# Nanobody design against a BrnT family toxin

The target was a BrnT family toxin from Anaerolineae.

Target sequence: MKKQKALKFHWEAQKAARNEDKYGVTFEVASSVFQDWHAVYFDDEEHSQNEKREMVIGRASDRRILTCFFTRTNDAVHIIAARLATHREKKEYADANNSRVIYQIK

Starting nanobody, numbered sequentially along the chain: QVQLVESGGGSVQAGGSLRLSCAASGSIDYILGMGWYRQAPGKQRELVAAIAYDGIIDYADFVKGRFTISRDNAKNTVYLQMNSLKPEDTAVYYCKARVLNFYSSSVPEHYWGQGTQVTVSS

Folding the sequences together gives this model.
């Protein structure tokens, strides 16, 4: 029987280093956001000119709420940037997971 | 193009057990996770348990060790073993899956099953 393999993550080493210097977030930690059942995904239409760029807001393994920017490859997620979620992004995360907000529209 | 089919619901006396199953089929590259929600009449749908692709499990507080979620990755199937059932567990139980397809979707899609009724009588 085949098991589903772990989700693969790729990134450019120089971008990861600059991101950690700038935001205090490693891409290893950012990749853990994909394990958050409550994570919220969006298209990043502002930056999706030549390739489909996406973002995810979720709780990372270090318990911070992060926003991670990524693209999909044939068999992996390519991480572009990651940082702490903004106040608006944290609200988006909370609203998407708040059953009161979800059920207002019935 | 993903279908979720729940089974295993039914009626049981308080203190009894039931085992729910949910099988996912269709166009699936990667399952990020699967989980169970429930909805009682007049109440909002609430999380019961979820299991991520790497095995990380999230239980609602009201579960208190009475329910166990598990997964068979080879069959794209998730299970909910429900023990020590109480009348307040009466609800429709829904399976949910989050799927990442590398070719077809701009965001990871959420899919819901049709629901299976669980009724616990005192």
């Amino acid at each position: 029987m085949k098991k589903q393999k772990a989700l693969k993550f790729h990134w450019e080493a120089q971008k990861a280093a600059r991101n950690e210097d700038k935001y205090g977030v490693t891409f290893e930690v950012a990749s853990s956001v994909f394990q958050d059942w409550h994570a919220v995904y969006f298209d990043d239409e502002e930056h999706s000119q030549n390739e489909k760029r996406e973002m995810v807001i979720g709780r990372a393994s270090d318990r911070r709420i992060l926003t991670c920017f990524f693209t999909r490859t044939n068999d992996a997620v390519h991480i572009i940037a990651a940082r702490l979620a903004t106040h608006r992004e944290k609200k988006e995360y909370a609203d998407a997971n708040n059953s009161r907000v979800i059920y207002q529209i019935k | 193009q993903v279908q979720l089919v729940e089974s295993g619901g039914g009626s049981v006396q308080a203190g009894g057990s039931l085992r729910l199953s949910c099988a996912a089929s269709g166009s699936i590259d990667y399952i990020l996770g699967m989980g169970w929600y429930r909805q009682a009449p007049g109440k909002q749908r609430e999380l019961v348990a979820a299991i991520a692709y790497d095995g990380i499990i999230d239980y609602a507080d009201f579960v208190k060790g009475r329910f166990t979620i598990s997964r068979d990755n080879a069959k794209n199937t998730v299970y909910l073993q429900m023990n020590s059932l109480k009348p307040e567990d009466t609800a429709v139980y829904y399976c949910k899956a989050r799927v990442l397809n590398f070719y077809s979707s701009s965001v990871p899609e959420h899919y819901w099953g049709q629901g299976t009724q669980v009724t616990v009588s005192s």

All structures and binding effects described here were computed, not measured.

## CDR3 and the target's Trp37

The first variant changed the binder's arginine 98 to methionine. Arg98 had hydrogen-bonded to the backbone of target Trp37 and Ala39 and packed against Trp37 and Tyr41. The variant was predicted to bind more weakly than the starting design, which remained the running best. Methionine kept only the Trp37 contact, probably because it has no way to donate hydrogen bonds to backbone carbonyls.

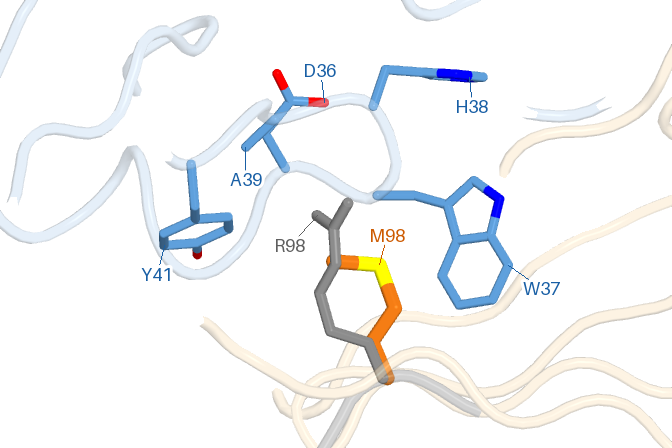
Arginine 98 to methionine near target Trp37, Ala39 and Tyr41, with the old side chain gray, the new one orange and the target's residues blue. These views use one predicted model apiece and draw its polar contacts as dashes; the text follows the consensus of the predictions, so the two can differ.

## The CDR1 and CDR2 side

In CDR1, isoleucine 31, whose backbone hydrogen-bonded to target Gln4, was changed to histidine. This variant was predicted to bind much more weakly, and no reliable complex emerged. A backbone bond does not explain the loss, though isoleucine may have helped shape the loop.

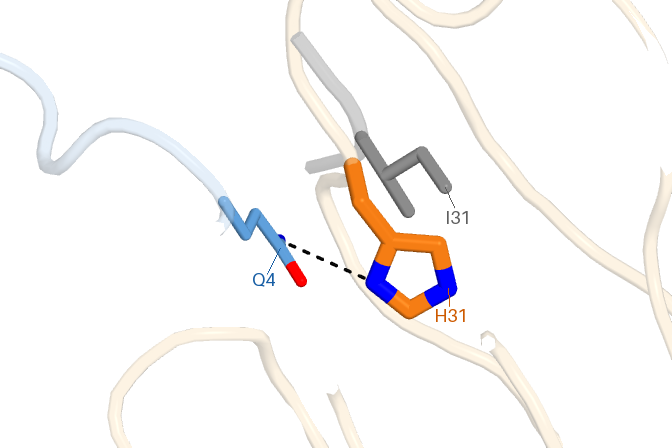
Isoleucine 31 to histidine, beside target Gln4.

Changing tyrosine 53 to histidine altered a CDR2 residue that only grazed target Gln4, Ala6 and Gln35. The result was predicted to bind more weakly. His53 packed on Gln4 and hydrogen-bonded to it, while binder Tyr30 lost its own contact there, so the new bond may have come at a neighbor's expense.

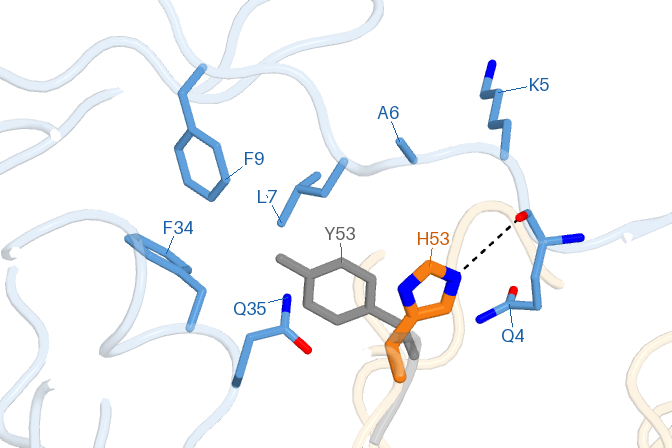
Tyrosine 53 to histidine, among target Gln4, Ala6, Leu7 and Gln35.

Next came aspartate 58 to glutamine, at a CDR2 position hydrogen-bonded to target His38. It too was predicted to bind more weakly. Glutamine still made the bond, which suggests that aspartate's charge or shorter reach suited the histidine better.

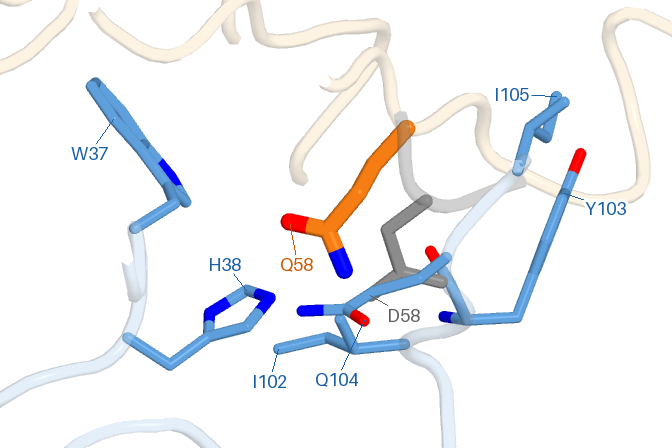
Aspartate 58 to glutamine, near target Trp37 and His38.

Binder aspartate 54, which rested against target Gln35, was changed to tyrosine. The variant was predicted to bind about as tightly as the running best and was not kept. Tyr54 retained the Gln35 contact and added a hydrogen bond to the target's Leu7 backbone, apparently for no net gain.

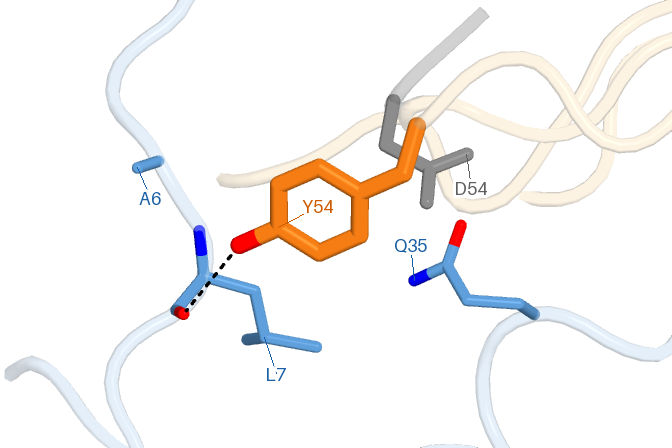
Aspartate 54 to tyrosine, with target Ala6, Leu7 and Gln35.

## Around the target's Tyr41 and Arg72

Another variant changed arginine 98 to serine, replacing the CDR3 side chain that reached target Trp37, Ala39 and Tyr41. It was predicted to bind far more weakly and had no dependable pose. Serine is probably too short either to reach the target's backbone or to supply the packing that methionine partly kept.

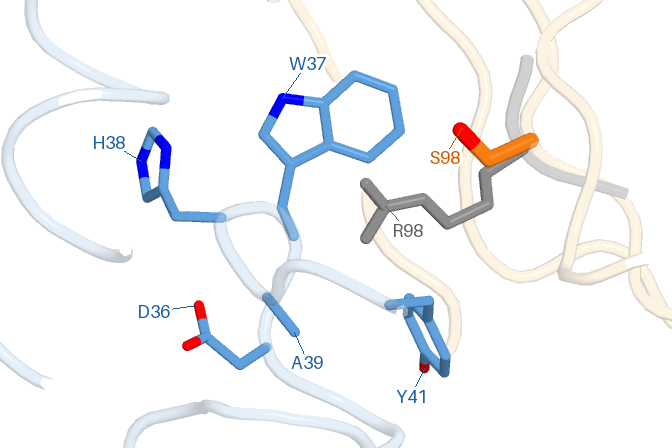
Arginine 98 to serine, near target Trp37, Ala39 and Tyr41.

Phenylalanine 102 of CDR3 lay against target Leu7, Asn74, Asp75 and Ala76. With phenylalanine 102 changed to glycine, the nanobody was predicted to bind much more weakly, and its placement was uncertain. Removing the ring likely left that patch uncovered and loosened the loop.

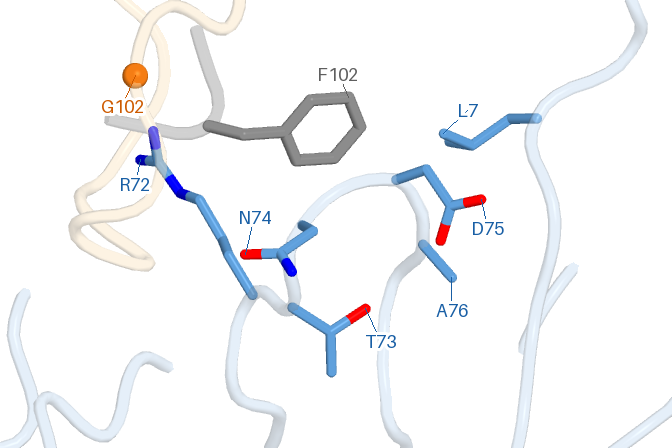
Phenylalanine 102 to glycine, laid onto the earlier design's pose, with target Leu7, Asn74, Asp75 and Ala76.

The change from leucine 32 to isoleucine affected a CDR1 residue in light contact with target Leu7, Phe34 and Tyr41. This variant was predicted to bind more weakly, without a trustworthy pose. Such faint contacts explain little, but branching nearer the backbone may have fitted the loop poorly.

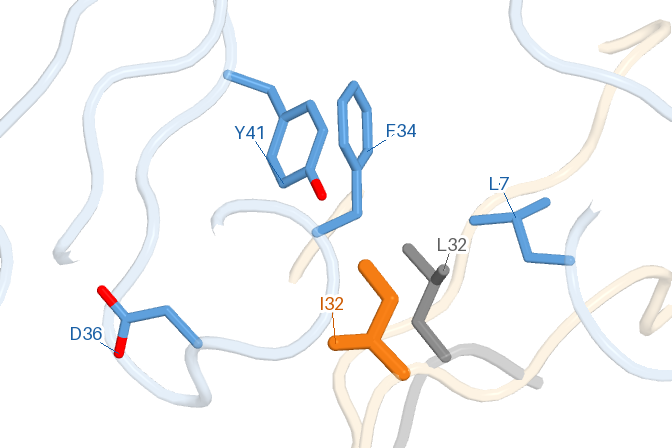
Leucine 32 to isoleucine, near target Leu7, Phe34 and Tyr41.

In CDR3, serine 106, whose backbone hydrogen-bonded to target Arg72, was changed to isoleucine. The nanobody was then predicted to bind far more weakly and could not be placed with confidence. A bulky hydrophobic group may have been hard to accommodate beside the target's charged side chains.

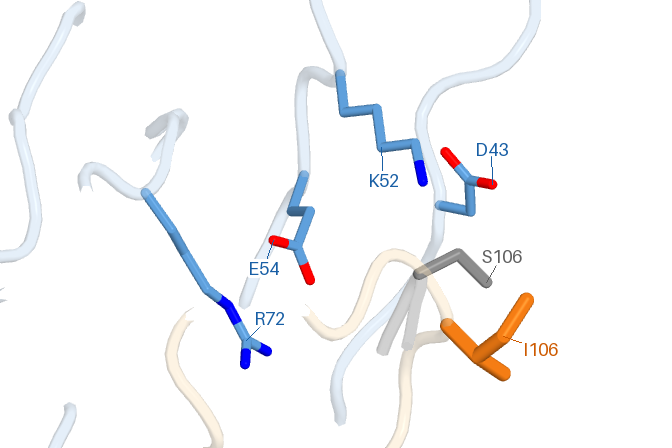
Serine 106 to isoleucine, among target Asp43, Lys52, Glu54 and Arg72.

Binder proline 108, which packed against target Tyr41, was changed to glycine. The variant was predicted to bind more weakly. Gly108 scarcely reached Tyr41, and new contacts from binder Leu32 to Tyr41 and from Phe102 to target Arg72 did not compensate. Proline probably contributed both packing surface and loop stiffness.

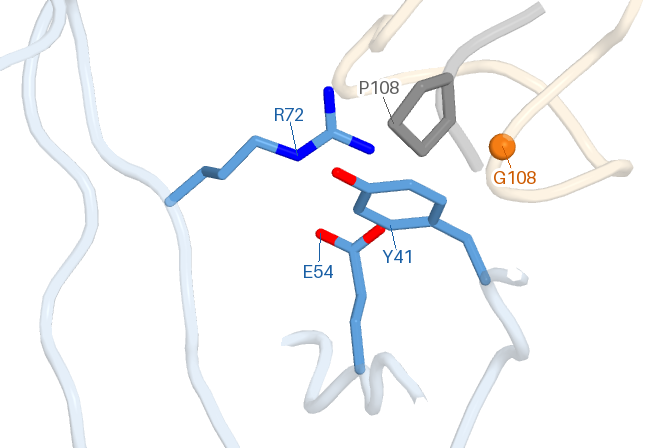
Proline 108 to glycine, with target Tyr41, Glu54 and Arg72.

## The target's N-terminal segment and Gln35

Tyrosine 30 in CDR1 packed against target Gln4, Ala6 and Leu7 and hydrogen-bonded to the Leu7 backbone. Changing tyrosine 30 to serine gave a variant predicted to bind more weakly, with no well-defined complex. Serine kept a hydroxyl but likely offered too little hydrophobic surface.

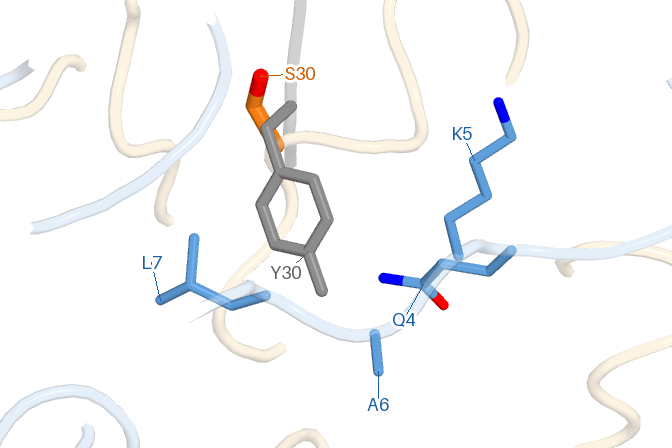
Tyrosine 30 to serine, beside target Gln4, Lys5, Ala6 and Leu7.

Binder isoleucine 31, with its backbone bond to target Gln4, was next changed to leucine. This was predicted to bind more weakly. Leu31 kept the bond and packed on Gln4, while binder Tyr30 shifted its contact from Gln4 to target Lys5. Together with the histidine result, this suggested that isoleucine's particular shape helped position CDR1.

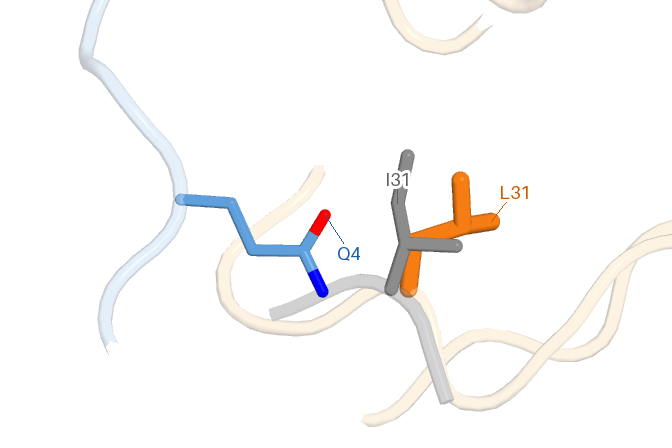
Isoleucine 31 to leucine, beside target Gln4.

A change from tyrosine 30 to isoleucine replaced the binder ring that lay along target Gln4, Ala6 and Leu7 and bonded to the Leu7 backbone. The variant was predicted to bind much more tightly and became the running best. Ile30 gave up the hydrogen bond and packed against target Lys5, Ala6 and Leu7. Binder Asp29 gained packing and a backbone-to-backbone hydrogen bond with Lys5, and binder Leu32 now packed on Leu7. A compact hydrophobic side chain seems to have let the loop settle closer than tyrosine allowed, while providing surface that serine lacked.

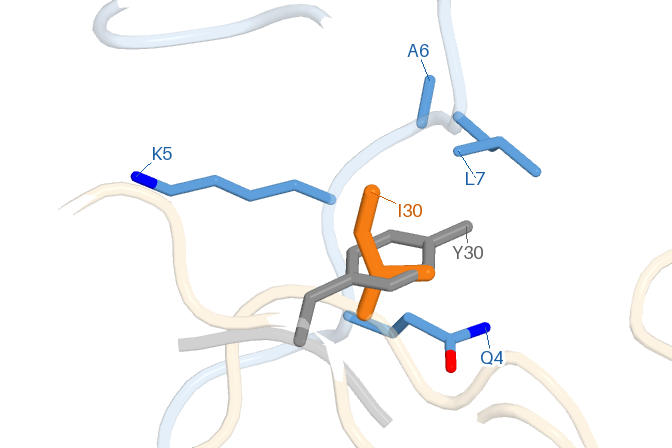
Tyrosine 30 to isoleucine, beside target Gln4, Lys5, Ala6 and Leu7.

In this Ile30 design, binder aspartate 54 touched target Gln35 and made a backbone hydrogen bond with it. Changing aspartate 54 to asparagine gave a nanobody predicted to bind more tightly, and it took over as the running best. Asn54 hydrogen-bonded to Gln35 through its side chain. Since neutral tyrosine had brought no gain earlier, the benefit probably came from a small amide able to donate and accept hydrogen bonds, more than from losing the charge.

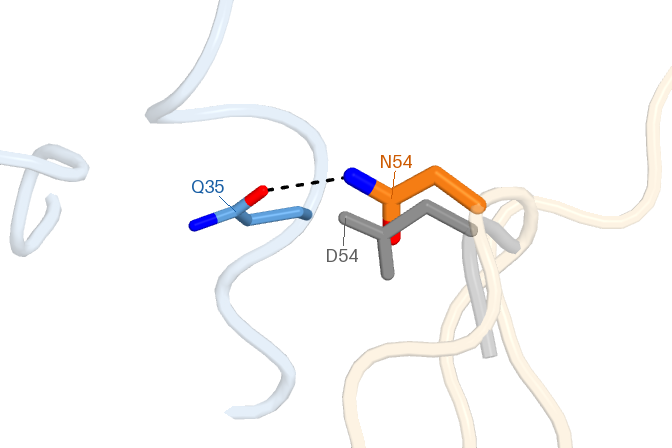
Aspartate 54 to asparagine, next to target Gln35.

## CDR3 against the target's strands

With Ile30 and Asn54 in place, binder leucine 100, which packed on target Arg72, was changed to histidine. The variant was predicted to bind far more weakly, and no credible pose was found. A flat, polar ring may have matched the arginine's hydrocarbon stem less well than leucine did.

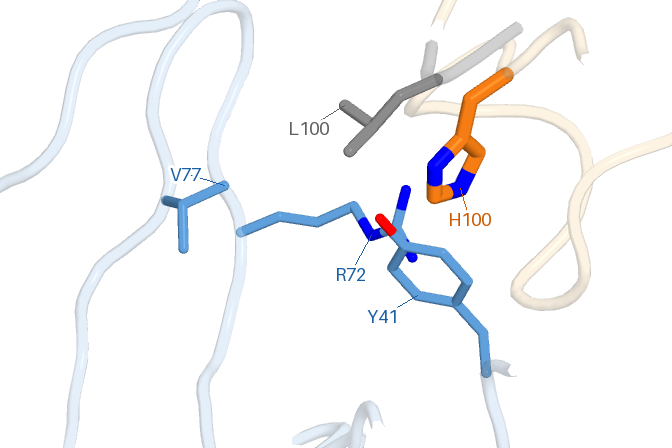
Leucine 100 to histidine, with target Tyr41, Arg72 and Val77.

Binder proline 108, still resting on target Tyr41, was changed to alanine. This variant was predicted to bind more weakly than the running best. Ala108 kept the Tyr41 contact, binder Arg98 gained packing on target Trp37, and Ser104 hydrogen-bonded to target Arg72. However, binder Leu100 lost its contact with Arg72, and Val107 lost target Phe42. As with glycine, the rearrangement suggested that proline held CDR3 in shape.

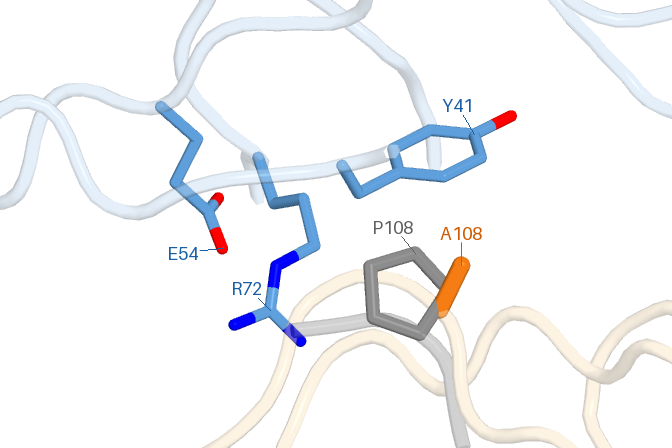
Proline 108 to alanine, with target Tyr41, Glu54 and Arg72.

Binder arginine 98, bonded to the backbone of target Trp37 and Ala39 and lying against Tyr41, was changed to tyrosine. The nanobody was predicted to bind much more weakly, and its pose was unresolved. Like methionine and serine, tyrosine presumably could not match arginine's combination of reach and hydrogen-bond donors.

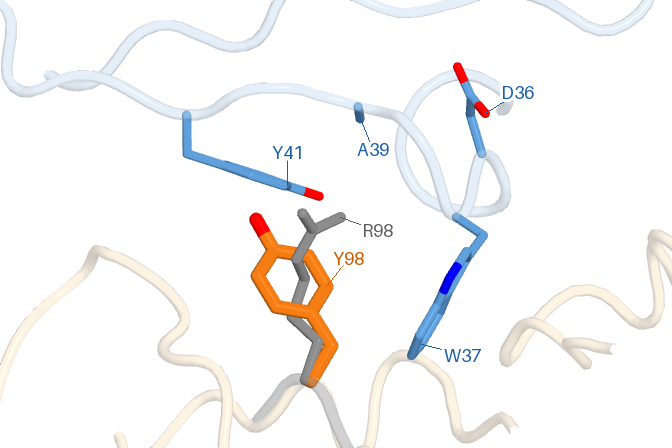
Arginine 98 to tyrosine, laid onto the earlier design's pose, near target Trp37, Ala39 and Tyr41.

## The whole interface

The best design overall carried tyrosine 30 to isoleucine and aspartate 54 to asparagine. It was predicted to bind much more tightly than the starting nanobody, with a confidently modelled interface that included a salt bridge from binder Asp29 to target Lys5.

Final sequence: QVQLVESGGGSVQAGGSLRLSCAASGSIDIILGMGWYRQAPGKQRELVAAIAYNGIIDYADFVKGRFTISRDNAKNTVYLQMNSLKPEDTAVYYCKARVLNFYSSSVPEHYWGQGTQVTVSS

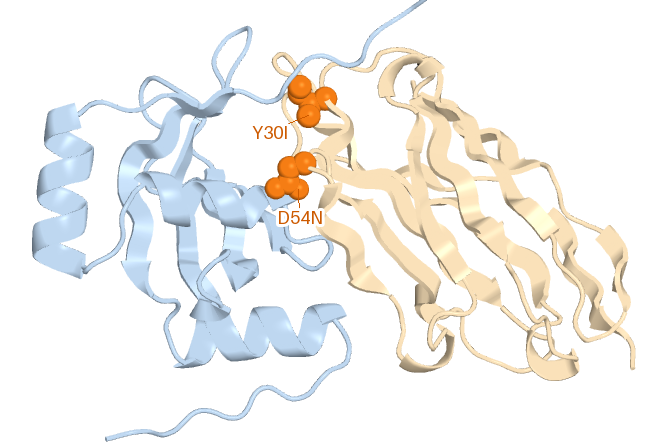
The whole final complex, with the target pale blue, the binder pale orange and the side chains that differ from the start as orange spheres.

Along the target's N-terminal segment, the predictions favored a compact hydrophobic residue at binder position 30, supported by Ile31 and Leu32. In CDR2, they favored a small amide at 54 facing target Gln35, Asp58 facing target His38, and tyrosine over histidine at 53. Target Trp37 was enclosed by binder Tyr37, Leu47, Ala50 and Lys96, none of which was varied.

In CDR3, the predictions favored Arg98 for the target backbone at Trp37 and Ala39, hydrophobic Leu100 and small Ser106 at target Arg72, the Phe102 ring over target Asn74 to Ala76, and rigid Pro108 against target Tyr41. They argued against replacing Arg98, stripping the side chain at 102, adding bulk at 106, loosening the loop at 108, or placing histidine at 31 or 100. Even leucine–isoleucine swaps at 31 and 32 were disfavored, and an added hydrogen bond did not by itself mean tighter predicted binding.